# Varying a nanobody against the ribonuclease P protein

A tyrosine projects from a β-strand of the ribonuclease P protein component from Bacillales, offering a binder both an aromatic ring and a hydroxyl group. This protein was the target for a series of nanobody variants. All structures and binding outcomes described here were computed, not measured.

Target sequence: MRKTYRIKSNEEFAKIFSEGKTTANRQFVLYVVDKPGQVHFRYGVTVGRKVGNAVTRNRLKRWMREMIREHQNAVQADKDYIIIARKSLLSMEYHAASKSFSHVFKRAGLWRS

Starting nanobody: EVQLVESGGGLVQAGGSLRLFCAASGFTVSSYVIAWLRQAPGKRREWVAYINPFDIEVYADSVRDRFTISRDNAKNTVSLQMNSLKPEDTAIYFCAAVEHRGGVSHSSISIYTHWGQGTQVTVSS

Predicted structure:
Amino acid sequence: MRKTYRIKSNEEFAKIFSEGKTTANRQFVLYVVDKPGQVHFRYGVTVGRKVGNAVTRNRLKRWMREMIREHQNAVQADKDYIIIARKSLLSMEYHAASKSFSHVFKRAGLWRS
Amino acid sequence: EVQLVESGGGLVQAGGSLRLFCAASGFTVSSYVIAWLRQAPGKRREWVAYINPFDIEVYADSVRDRFTISRDNAKNTVSLQMNSLKPEDTAIYFCAAVEHRGGVSHSSISIYTHWGQGTQVTVSS
């Protein structure tokens, strides 16, 4: 996954949070904005401070980046996404978490079948 | 019956601070999206901040880093801490609520289904 697909600035994160449509399941919250004309999707990942310590939060961010890489052909190119890990993810193994990741995108209507 | 009651408004000098409170009855604040909106004289109502059931706090650009929204589940209240106030922050401030729905932007004023009557904030220069 190229670094150019990652949203980098706090200003861009804030804009997506303020304008974005929100969908959630038990493990993830998903914000999405439309980007007409964009030829590849962009994404950011975040984990709240209450979910765990820095080691735990960095592990969950790494998991989310890998889940996006594994499913990059299933997500739509003309969107920017922010994916947020929730606390219930802490008790899950990666495979179960990856299924929940797919589920939140399907709930949002953003998954290519 | 669902009710939202704002309090804590008043007059404050520029650079000062004020804390607003929104007391909810008839529903649990932790299961709703709760927002603050404001309307300055002669202007359209604008969204200021919201907090959702997932503890995500979202702010308008004009108040980011100066205002903090927070929720107290035990008291069934939401508050807005306003620091470094400017005359441009002068407005009637409204608390509003909606059940969380997927696929909507919660900075949109039109989605809020419950509204308080508002509290006046005046910032003097």
């Amino acid at each position: 996954m190229r670094k150019t697909y990652r949203i980098k600035s706090n200003e861009e994160f804030a804009k997506i949070f303020s304008e974005g449509k929100t969908t959630a399941n038990r493990q993830f919250v998903l914000y999405v904005v439309d980007k007409p004309g964009q030829v590849h999707f962009r994404y950011g990942v975040t984990v709240g401070r209450k979910v765990g310590n820095a080691v735990t939060r960095n592990r969950l961010k790494r998991w989310m980046r890998e889940m996006i890489r594994e499913h990059q052909n299933a997500v739509q190119a003309d969107k920017d996404y922010i994916i947020i890990a929730r606390k219930s993810l802490l008790s899950m193994e990666y495979h179960a978490a990856s299924k929940s990741f797919s589920h939140v995108f399907k709930r949002a209507g953003l998954w290519r079948s | 019956e669902v009710q939202l009651v704002e309090s804590g408004g008043g007059l404050v000098q520029a650079g000062g601070s004020l804390r607003l409170f929104c007391a909810a009855s008839g529903f649990t604040v932790s299961s709703y999206v709760i927002a603050w909106l404001r309307q300055a004289p002669g202007k359209r109502r604008e969204w200021v901040a919201y907090i959702n059931p997932f503890d995500i706090e979202v702010y308008a650009d004009s108040v980011r880093d100066r205002f903090t929204i927070s929720r107290d589940n035990a008291k069934n209240t939401v508050s807005l801490q306003m620091n470094s106030l400017k005359p441009e922050d002068t407005a009637i401030y409204f608390c509003a609520a909606v059940e969380h729905r997927g696929g909507v932007s919660h900075s949109s004023i039109s989605i809020y289904t419950h509204w308080g009557q508002g509290t006046q904030v005046t910032v003097s220069s």

Residues are numbered sequentially, without an antibody scheme. At the start, that tyrosine, target Y31, formed hydrogen bonds with Y50 and N52 in the binder's CDR2 loop. Binder F54, I56 and V58 covered the surrounding surface, including target F17, V29 and I84, while CDR3 bonded to the backbone of target S18 and T22. Each variant was made from, and compared with, the best design so far, called the reference.

## G102->L

With G102->L, binding was expected to fall sharply relative to the reference. This CDR3 glycine had only grazed target T22 and T23, and with leucine the binder could not be placed reliably. A bulky nonpolar group may have suited the spot poorly, but there were no new contacts to confirm this.

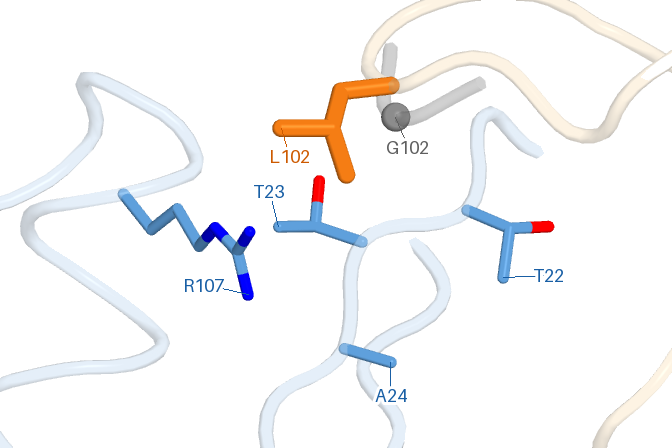
G102->L near target T22, T23, A24 and R107, with the old side chain gray, the new one orange and target residues blue. Dashes in these pictures mark polar contacts in a single prediction; a bond that most other predictions lack is treated as absent in the text.

## I56->F

I56->F appeared highly detrimental to predicted binding. The isoleucine had nestled among target F17, V29, Y31 and I84, whereas the variant had no dependable binding pose. A rigid aromatic ring was probably too large for this hydrophobic patch.

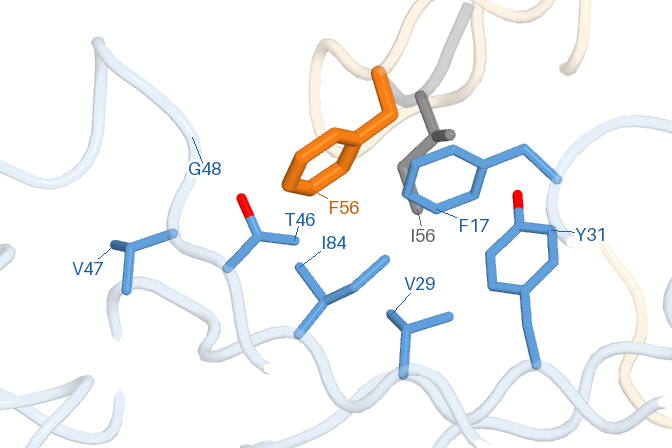
I56->F among target F17, V29, Y31 and I84.

## I56->V

Following I56->V, the binder was predicted to bind less tightly. Valine still reached target V29, Y31 and I84 but missed F17. Binder N52 also lost its hydrogen bond to target Y31, and binder V58 its contact with target S18. With larger and smaller side chains both faring worse, the patch seemed to require a close fit.

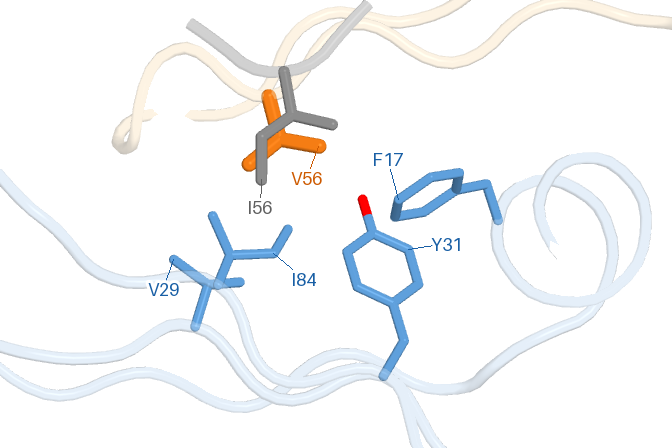
I56->V beside target F17, V29, Y31 and I84.

## S105->T

S105->T appeared to have no effect on modelled binding. This CDR3 serine had brushed the target from S18 to K21. Threonine rested against target E19 and hydrogen-bonded to its backbone, but these added contacts brought no clear gain, and the starting design remained the reference.

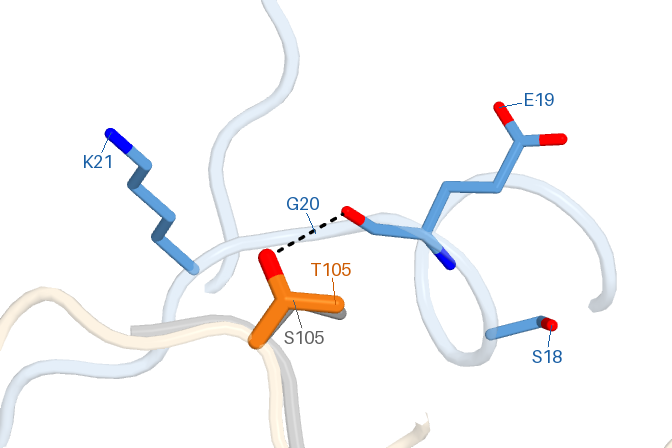
S105->T beside target S18, E19, G20 and K21.

## Y50->F

Once Y50->F was introduced, binding was expected to decrease. Removing the hydroxyl removed the hydrogen bond to target Y31, leaving the ring against target S18. Binder I56 also lost contact with target V29 and Y31, and a new bond from binder S105 to the target S18 backbone did not compensate. The hydroxyl probably helped seat CDR2.

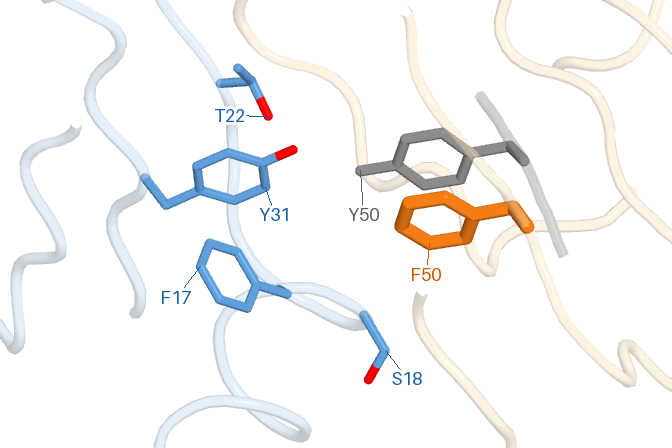
Y50->F near target F17, S18, T22 and Y31.

## S107->Y

S107->Y appeared severely detrimental to computed binding. The binder's serine had hydrogen-bonded to the backbone of target S18, and the tyrosine variant gave no trustworthy pose. A hydroxyl at the far end of a large ring probably could not fit where the short serine did.

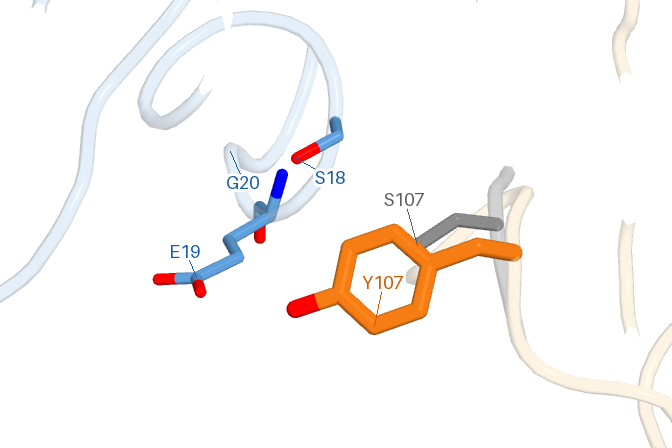
S107->Y, laid onto the earlier design's pose, near target S18, E19 and G20.

## S105->R

Following S105->R, the binder was predicted to bind much more tightly, and this variant became the reference. Where serine had skimmed the surface, arginine lay against target E19. Its length and positive charge may have suited that acidic neighbor, but no salt bridge appeared, and the contacts did not explain the size of the gain.

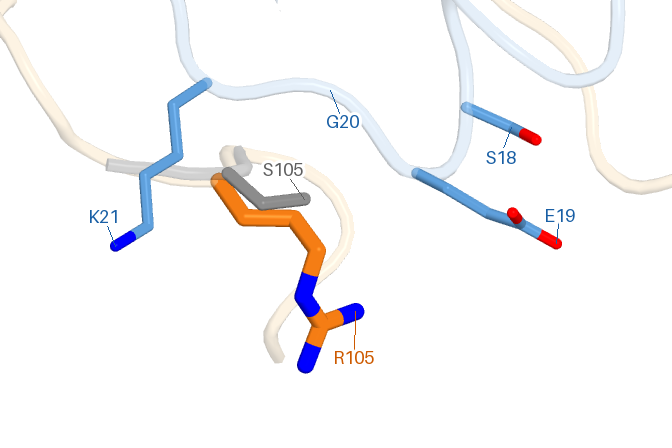
S105->R beside target S18, E19, G20 and K21.

## G102->D

G102->D appeared to improve predicted binding and was carried forward. Glycine had made only a glancing contact with target T22. Aspartate rested on target T23, hydrogen-bonded to the A24 backbone and formed a salt bridge with target R107. Unlike leucine, it could pair with these polar groups, which plausibly explained the difference.

Elsewhere, binder Y50 gained a hydrogen bond to the target F17 backbone, binder F54 reached target T22, and binder E57 formed a salt bridge with target R49.

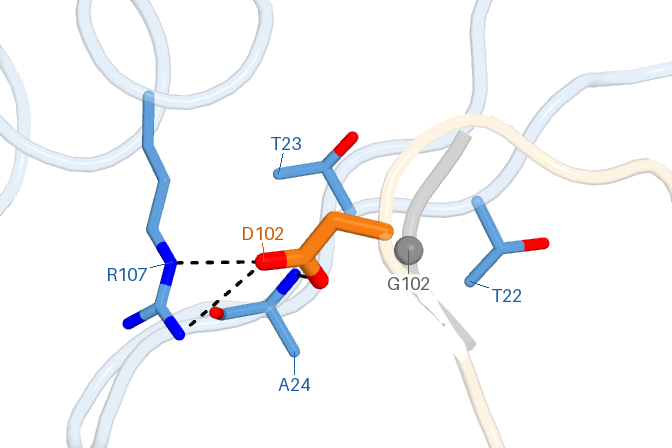
G102->D beside target T22, T23, A24 and R107.

## S108->D

With S108->D, binding was expected to stay level with the reference. Neither residue made lasting contact with the target, so the added charge had no evident partner there. Binder R105 gained a contact with target K21, but the mutation was not kept.

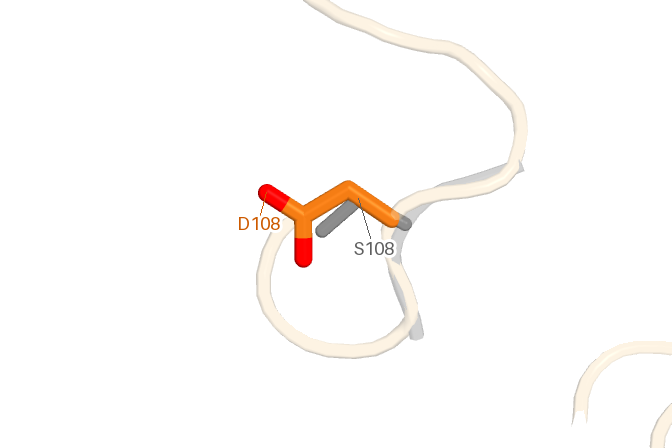
S108->D, with no target residue close enough to be drawn.

## V58->A

V58->A appeared beneficial to predicted binding and joined the reference. Alanine touched target F17 and S18, as valine had. Binder R105 gained contact with target K21, while binder I56 and R64 lost theirs with target V29 and A14, respectively. The smaller side chain may have let CDR2 settle more comfortably against the target helix, though the contacts alone did not account for the gain.

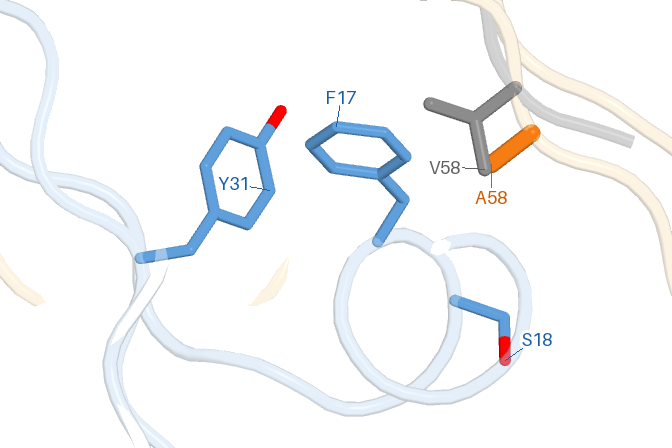
V58->A near target F17, S18 and Y31.

## H100->P

Following H100->P, the binder was predicted to bind about as tightly as the reference. Histidine had leaned on target T22, while proline made no persistent contact. That interaction therefore seemed dispensable, although histidine stayed.

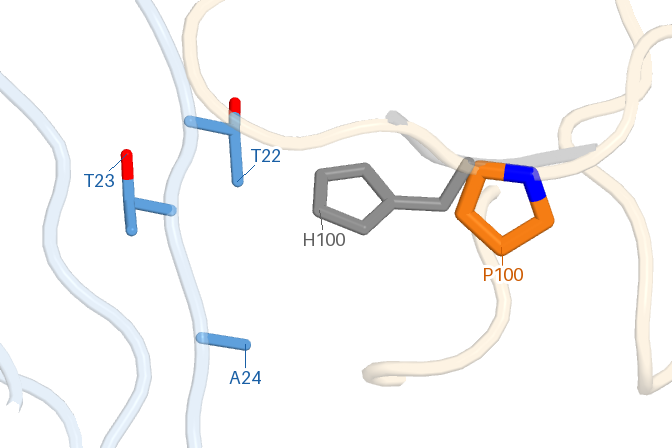
H100->P near target T22, T23 and A24.

## R105->S

R105->S appeared to leave computed binding unchanged. Arginine had lain along target E19, G20 and K21, close to the lysine's like charge, whereas serine hydrogen-bonded to the E19 backbone. Undoing a large earlier gain thus had no clear cost. Perhaps binder D102 and A58 had made the arginine less important, or repulsion from K21 now offset its packing. The reference kept R105.

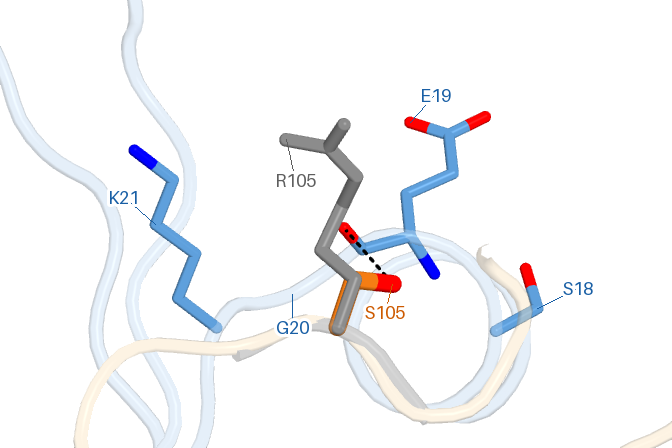
R105->S beside target S18, E19, G20 and K21.

## Y59->I

Once Y59->I was made, binding was expected to match the reference. Tyrosine had scarcely reached target S18, and isoleucine hydrogen-bonded to it through the binder's backbone. Such a bond needs no particular side chain, and tyrosine was retained.

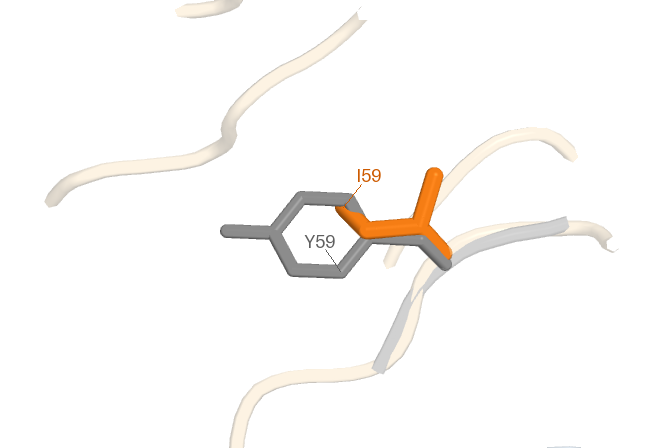
Y59->I, with no target residue near enough to be shown.

## D55->E

D55->E appeared inconsequential for modelled binding and was set aside. Aspartate had no stable target contact, and the longer glutamate only just reached target R49. Binder R105 moved away from the charge of target K21, without evident benefit.

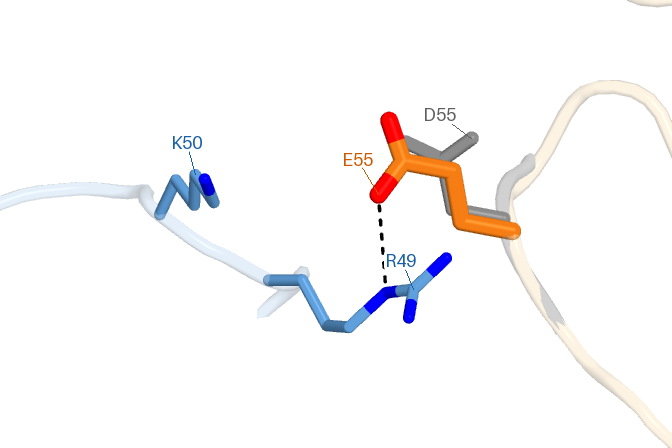
D55->E near target R49 and K50.

## D102->W

Following D102->W, the binder was predicted to bind far less tightly. Tryptophan lay against target T23 and A24 but gave up the hydrogen bond to A24 and the salt bridge with target R107. Binder H100 lost contact with target T22, and binder G103 its bond to target T23. Separating binder R105 from the charge of target K21 did not offset this. As with leucine, nonpolar bulk seemed ill suited here.

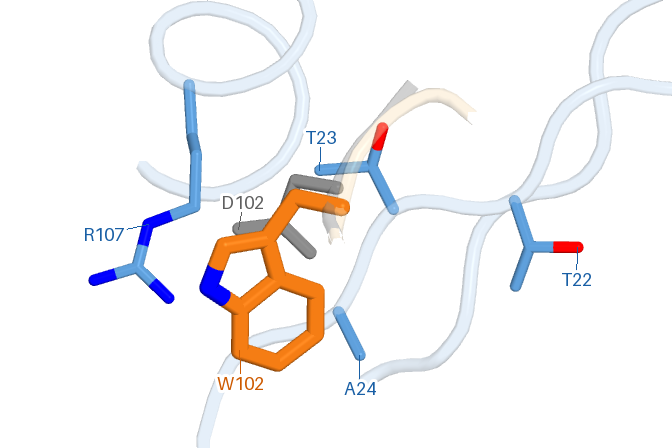
D102->W beside target T22, T23, A24 and R107.

## F54->Y

F54->Y appeared to make no difference to predicted binding and was not adopted. Tyrosine kept the contacts with target A24, V29 and R86, though not T22. The ring common to both residues probably did most of the work.

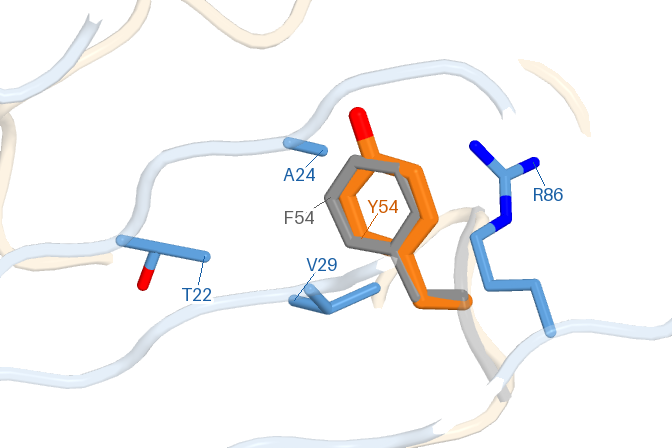
F54->Y among target T22, A24, V29 and R86.

## G103->L

With G103->L, binding was expected to remain level, so glycine stayed. Leucine preserved the hydrogen bonds from the binder's backbone to target T22 and T23 and added a contact with target A108, while binder R105 drew away from the charge of target K21. The backbone seemed to matter more here than the side chain.

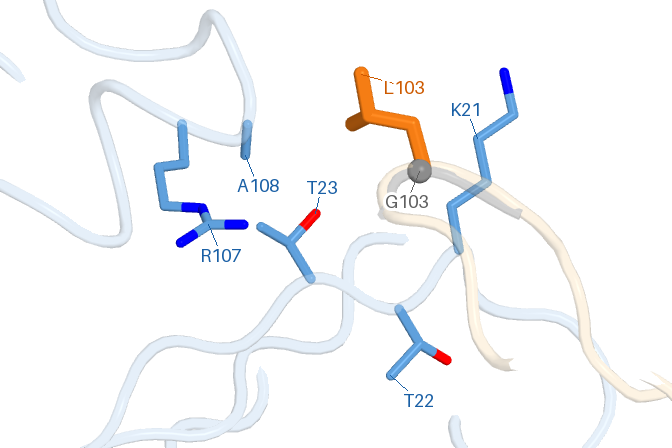
G103->L near target T22, T23 and A108.

## V58->A + G102->D + S105->R

The best design overall carried these three mutations. It was predicted to bind far better than the starting nanobody, and its interface was modelled with confidence.

Final nanobody: EVQLVESGGGLVQAGGSLRLFCAASGFTVSSYVIAWLRQAPGKRREWVAYINPFDIEAYADSVRDRFTISRDNAKNTVSLQMNSLKPEDTAIYFCAAVEHRDGVRHSSISIYTHWGQGTQVTVSS

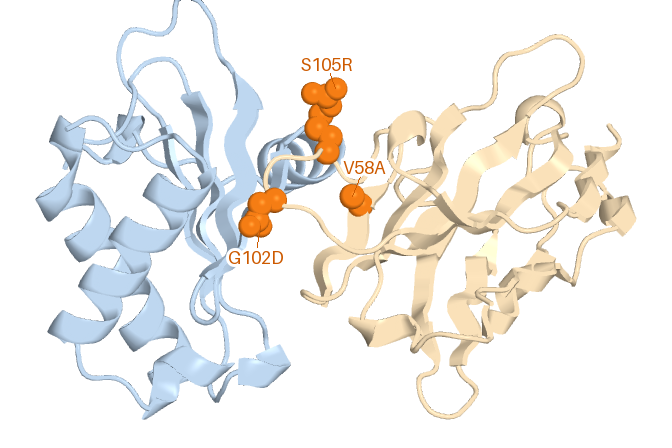
The final complex, with the target pale blue, the binder pale orange and the side chains of V58->A + G102->D + S105->R as orange spheres.

## What this target wants from a binder

The predictions favored a closely fitted CDR2 around target F17, Y31 and I84. On the binder, that meant tyrosine at 50 and asparagine at 52 hydrogen-bonding to target Y31, isoleucine at 56, and a small alanine at 58 against the helix. Either phenylalanine or tyrosine served at 54.

In CDR3, they favored backbone pairing of binder 103 and 104 with target T22, aspartate at 102 facing target R107, and the short serine at binder 107 bonding to the target S18 backbone. Arginine at 105 helped greatly when introduced, but serine did about as well later, so its value seemed to depend on the rest of the interface. The mutations tried at binder 55, 59, 100, 103 and 108 made little difference.

The predictions argued against bulky nonpolar residues at binder 102, a large ring at 56 or 107, a shorter side chain at 56, and removal of the hydroxyl at 50.